The target is a DUF3850 domain-containing protein.

Target sequence: MFRLWGKIWKDNHLLKDTVICDDSEDTRTHKIFRGLESICYEMDLGNPIWLESTVRHFKKHGKARFYQDNFIEQIDFDYLEIQVIEEDDE

Starting minibinder sequence: SEEEEEKERIRKVIEELEKVLEELKKEGKISEETAEAAMKAAKAAKGKHPKLFVKIVNAVMLAHYMMESEKDKKKFIEDFEEYKEELEKILQ

Every structure and binding outcome here comes from computational prediction, and none has been measured.

## Variant 1: F53→M and Y65→Q

Swapping F53→M and Y65→Q, both in the binder's helix 3, leaves predicted affinity about where it is in the starting design, our reference. F53 only grazes target I49 and I72, and methionine finds no steady contact. Y65 packs against target E52 and V55. Glutamine gives up that packing but keeps the backbone hydrogen bond to target K59, which needs no particular side chain. Neither aromatic ring seems essential, and the reference stays.

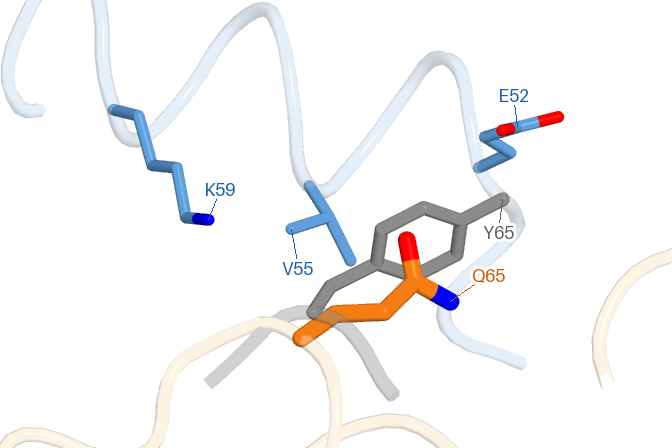
The Y65→Q swap, with the old side chain in gray, the new one in orange, and target E52, V55 and K59 in blue. Dashes in these pictures mark polar contacts in a single prediction; some don't hold up in repeat predictions, and the text doesn't count them.

## Variant 2: Y65→L

With Y65→L alone, the design is about as likely to bind as the reference, by the model. Leucine rests on target E52 and V55 as tyrosine does, and the backbone bond to target K59 survives. A medium-sized hydrophobic side chain apparently covers this patch as well as a ring. The swap is not kept.

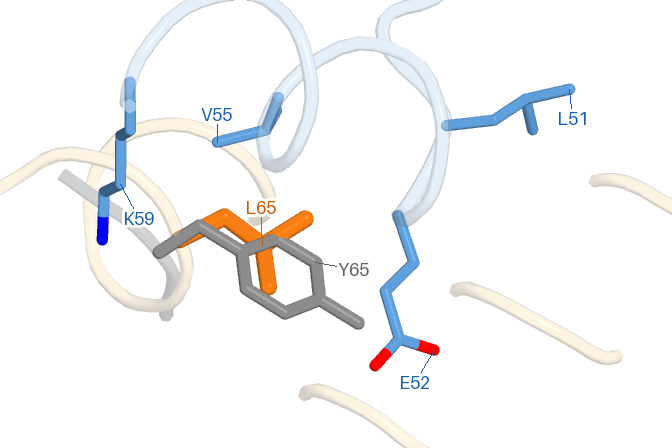
Binder Y65→L beside target L51, E52, V55 and K59.

## Variant 3: R9→Y and N58→V

Predicted affinity decreases sharply with R9→Y in helix 1 and N58→V in helix 3. In the reference, both side chains hydrogen bond to the target's backbone, R9 at target F71 and I72, and N58 at target P48 and W50. Valine has no polar group to take over that job, and tyrosine cannot mimic arginine's flexible, multi-donor tip. The variant has no reliable modelled complex, so lost backbone bonds are only a plausible cause, and either swap could be responsible.

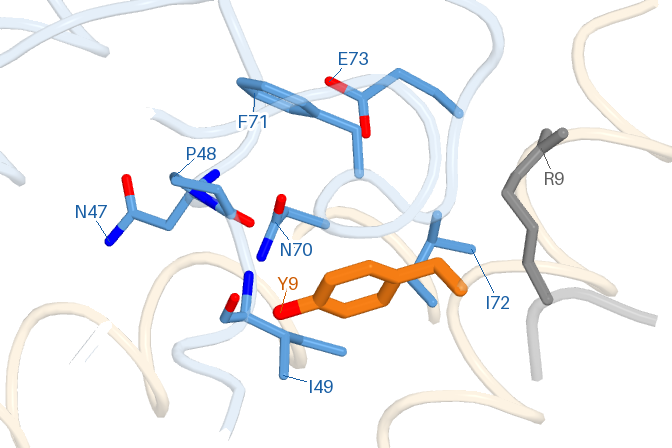
R9→Y, with the variant overlaid on the reference pose, near target N47, P48, I49 and N70 through E73.

## Variant 4: E6→D and F53→P

The pair E6→D and F53→P makes the design much less likely to bind, by the model. E6, in helix 1, lies against target I72, which the shorter aspartate hardly reaches. Proline loses the faint contacts of F53, while binder K55 gains a salt bridge to target E37. These small shifts do not explain so large a drop. Proline lacks a backbone NH and may disturb helix 3, though it is not tested alone.

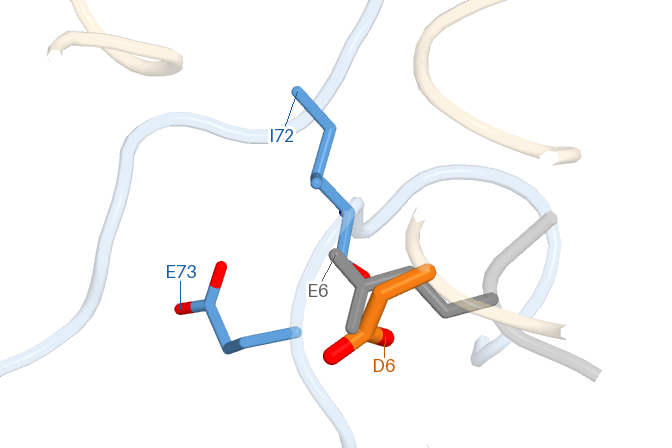
Binder E6→D next to target I72 and E73.

## Variant 5: L62→Q and Y65→I

Predicted affinity holds steady when helix 3 takes L62→Q and Y65→I. L62 sits against target F33 and W50, whereas glutamine touches target T29 and F33. Isoleucine at 65 contacts target F33, W50 and V55, but lacks the backbone bond to target K59. The target's aromatic pair therefore stays covered, which may be why the changes balance out. The reference is unchanged.

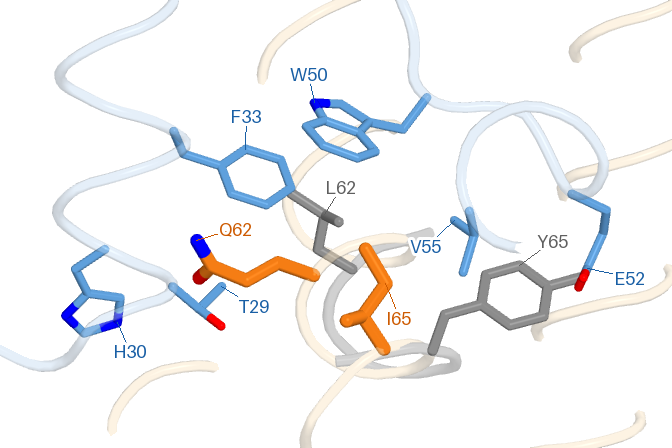
Y65→I and L62→Q among target T29, H30, F33, W50, E52 and V55.

## Variant 6: K75→T and F76→M

In helix 4, K75→T and F76→M together decrease predicted affinity. Threonine preserves the lysine's contact with target H30. F76, however, packs against target T29 and F33, and methionine merely brushes the first of these. Losing the fit between two aromatic rings is a reasonable explanation, but threonine also suits a helix less well than lysine. Farther off, binder R9 loses its bonds to the target backbone, so the cause remains open.

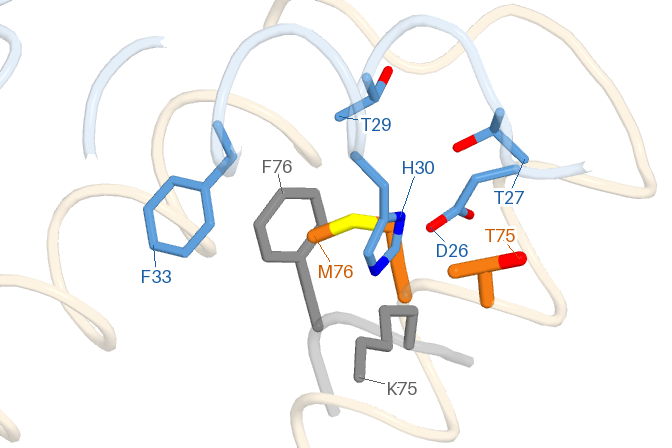
K75→T and F76→M facing target D26, T27, T29, H30 and F33.

## Variant 7: F53→N and L62→S

By the model, F53→N with L62→S makes binding neither more nor less likely. Asparagine at 53 has no lasting contact, and serine at 62 still touches target F33 but no longer reaches target W50. Binder N58 and M61 now pack against that tryptophan, perhaps compensating.

The bonds from binder R9 to the target backbone vanish here too, at no apparent cost. That suggests they are dispensable and points toward N58 as the more sensitive site in variant 3. Neither swap is carried forward.

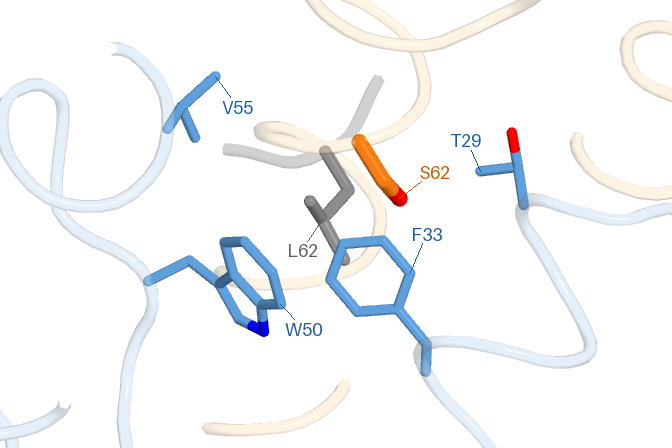
Binder L62→S with target T29, F33, W50 and V55.

## Variant 8: D72→S

The single swap D72→S has little effect on predicted affinity. D72, in helix 4, hydrogen bonds to target T27, while the shorter serine only skims target T27 and H30. That bond seems to add little in this background, as is common where water can replace a polar partner. The starting design remains the reference.

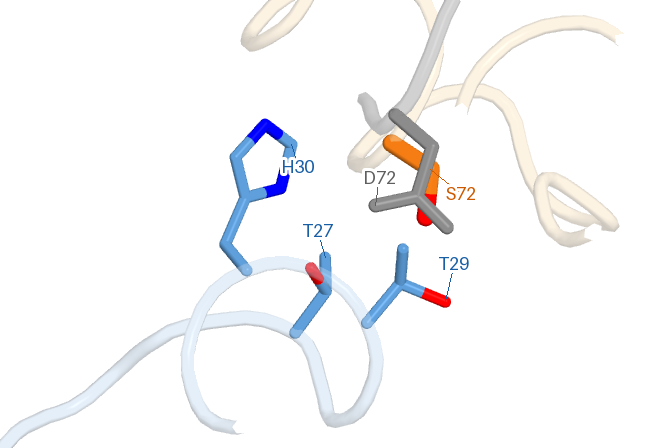
Binder D72→S near target T27, T29 and H30.

## Variant 9: N58→K and D72→E

Combining N58→K with D72→E brings a large decrease in predicted affinity. No convincing bound arrangement emerges, so only the old contacts can guide us. Position 72 has just tolerated serine, and glutamate preserves its charge, which makes position 58 the likelier culprit. Asparagine's compact amide can both donate and accept hydrogen bonds at the backbone of target P48 and W50. Lysine only donates, is much longer, and would bring a charge next to target F33.

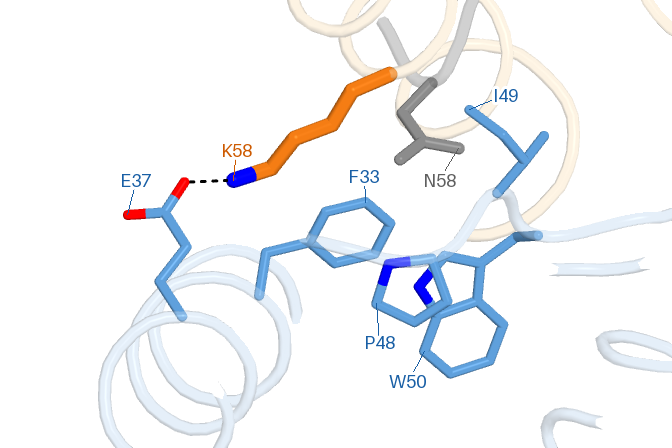
Binder N58→K amid target F33, E37, P48, I49 and W50.

## Variant 10: N58→L and Y65→H

A design carrying N58→L and Y65→H is far less likely to bind, by the model. Again the binder cannot be placed on the target with confidence. Histidine might alter the packing on target E52 and V55, but position 65 has already accepted three different replacements. Leucine is close to asparagine in size and shape, yet its side chain cannot hydrogen bond. Although N58 is not swapped alone, the pattern suggests that filling its space is not enough.

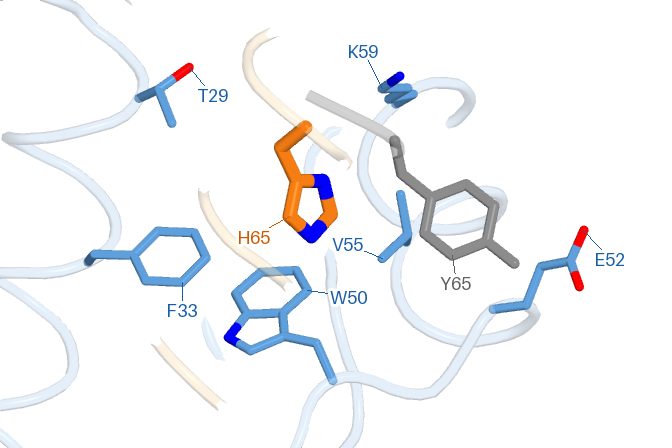
Binder Y65→H alongside target T29, F33, W50, E52, V55 and K59.

## Variant 11: M61→Q

With M61→Q in helix 3, predicted affinity increases substantially. Methionine makes only glancing contact with target W50. Glutamine has a similar reach but ends in an amide, which hydrogen bonds to the backbone of target W50 while the side chain packs against target W50 and V55. Position 61 is one helical turn from N58, so neighboring amides now grip the same target loop. Satisfying more of that loop's exposed backbone is the likely source of the gain.

Target I72 also changes partners, gaining binder K46 and V54 while losing the E6 packing and R9 bond. This variant becomes the reference.

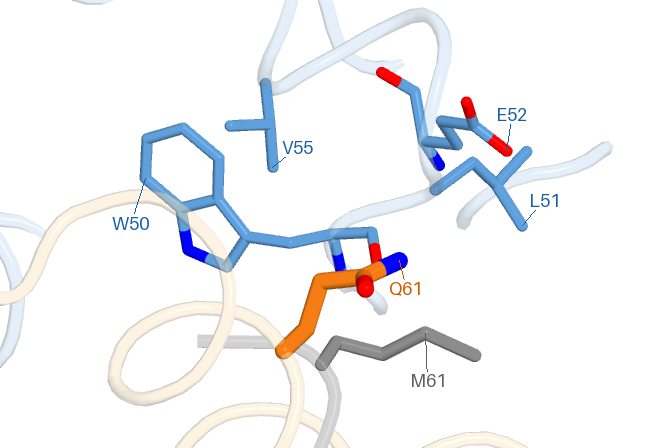
Binder M61→Q against target W50, L51, E52 and V55.

## Variant 12: K46→V and Y65→L

Adding K46→V and Y65→L to the new reference decreases predicted affinity steeply. K46 reaches from helix 2 to target I72, a contact the short valine cannot hold. Binder V54 also leaves that residue, and E6 and R9 return to it. In this reference Y65 hydrogen bonds to target E52. Leucine loses that residue and the backbone bond to target K59, though it packs against target V55 and K59.

Since Y65→L is neutral in variant 2, suspicion leans toward K46→V, but the background differs and the two effects are not separated.

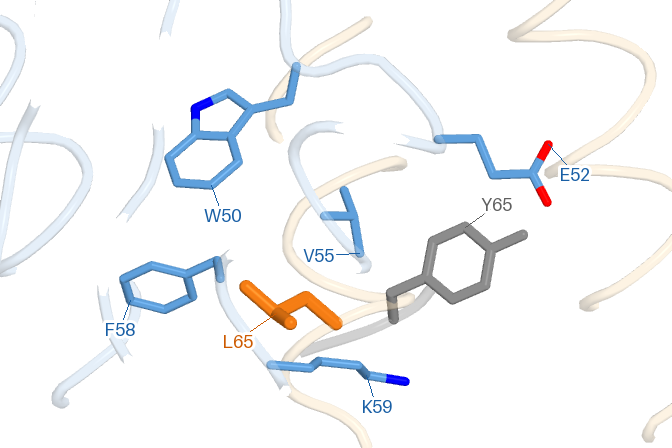
Binder Y65→L with target W50, E52, V55, F58 and K59.

## Variant 13: N58→S and K75→R

The model rates the design less likely to bind after N58→S and K75→R. Serine keeps the hydrogen bond to the backbone of target W50, but loses the one to target P48 and the packing on target I49. Arginine retains the lysine's salt bridge to target D26, while bringing its positive charge close to target R34. Either change could hurt. The drop is milder than in the other N58 variants, perhaps because serine does part of the amide's job, or because Q61 now helps hold the loop.

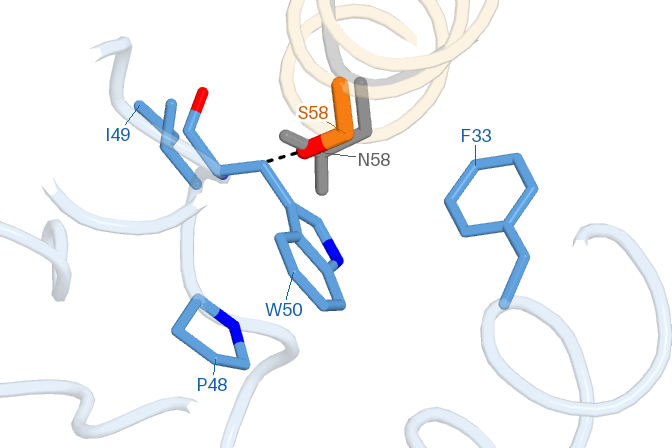
Binder N58→S beside target F33, P48, I49 and W50.

## Variant 14: K46→F and D72→L

Predicted affinity decreases greatly with K46→F and D72→L, and no trustworthy pose remains. In the current reference, D72 hydrogen bonds to both target T27 and H30, which leucine's side chain cannot do. Phenylalanine is hydrophobic, but its rigid ring may not fit against target I72 as lysine's flexible chain does. Both variants that replace K46 fare badly, though each carries a second swap that could account for the loss.

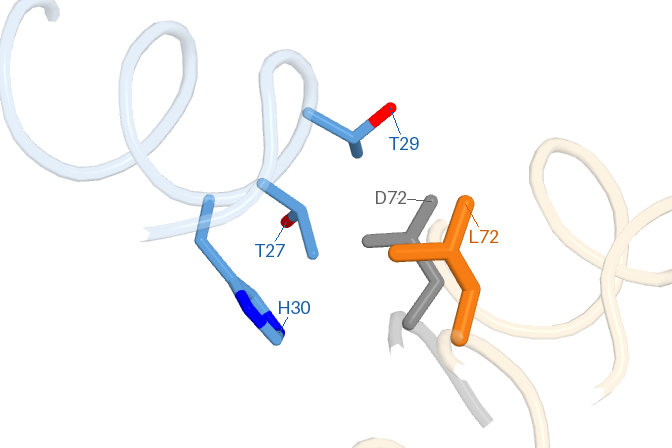
Binder D72→L facing target T27, T29 and H30.

## Variant 15: L21→I and Y65→L

Together, L21→I and Y65→L make the design more likely to bind, by the model. Position 21, in helix 1, has no steady target contact with either side chain. Leucine at 65 gives up the hydrogen bond to target E52 but keeps the packing on target E52 and V55 and the backbone bond to target K59. In the binder loop that follows, M66 gains packing on target T29, and E68 forms a salt bridge with target R28.

A subtle reseating of the binder may explain the gain, but neither swap is isolated on this background. Both are carried into the new reference. The result also adds to the suspicion on K46→V in variant 12.

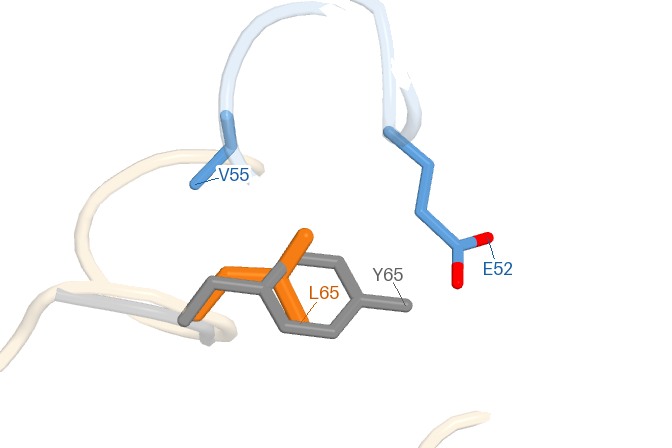
Binder Y65→L against target E52 and V55.

## Variant 16: V57→I

Predicted affinity is essentially unchanged by V57→I in helix 3. Valine scarcely reaches target I49 in this reference, and isoleucine's extra carbon turns that into a packing contact. A little more hydrophobic contact here apparently adds nothing useful, so V57 stays.

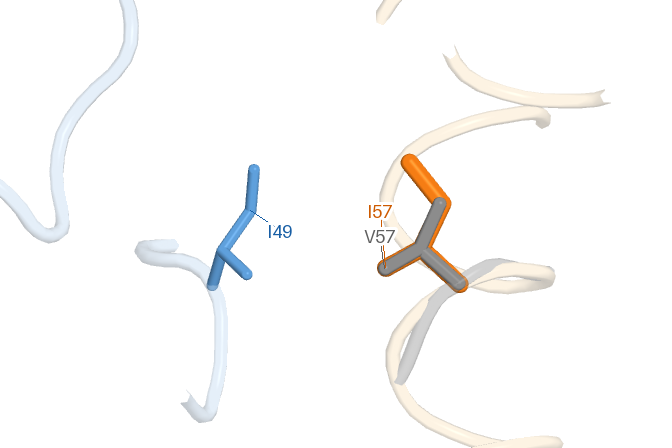
Binder V57→I next to target I49.

## The resulting design

The best design overall is variant 15, which carries L21→I, M61→Q and Y65→L. Its interface is confidently modelled, and its predicted affinity is far above that of the start.

Final sequence: SEEEEEKERIRKVIEELEKVIEELKKEGKISEETAEAAMKAAKAAKGKHPKLFVKIVNAVQLAHLMMESEKDKKKFIEDFEEYKEELEKILQ

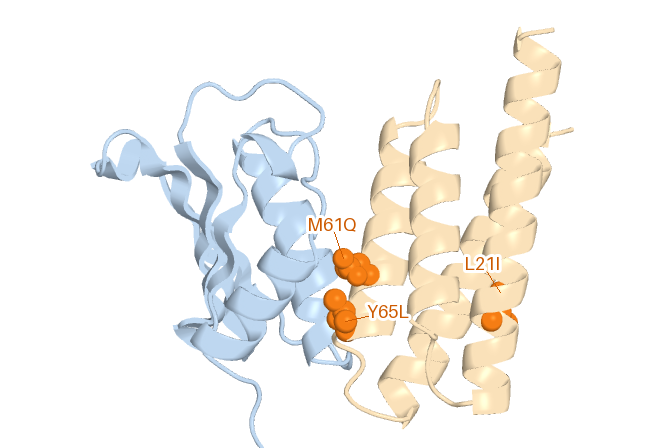
The whole final complex, with the target in pale blue, the binder in pale orange, and the side chains changed by L21→I, M61→Q and Y65→L as orange spheres.

## What this target wants

Above all, the predictions favor amide side chains on helix 3 that hydrogen bond to the backbone of the target's P48–W50 loop. Q61 is the only swap that improves predicted affinity on its own, and every variant lacking N58 does worse. Around this polar center, binder L62 covers target F33 and W50, and L65 covers target E52 and V55. Both positions accept some variety, and 65 needs no ring.

On the flanks, the evidence comes mostly from paired swaps. The predictions favor a long, flexible K46 against target I72 and an aromatic F76 near target T29. They also favor a polar residue at 72 for target T27 and H30, lysine at 75 opposite target D26, and an acidic E68 near target R28, although position 68 is never varied.

The clearest thing to avoid is a hydrophobic or long, charged side chain at 58. Proline at 53, valine or phenylalanine at 46, leucine at 72 and a positive charge close to target R34 are also suspect, since each appears only in designs with lower predicted affinity.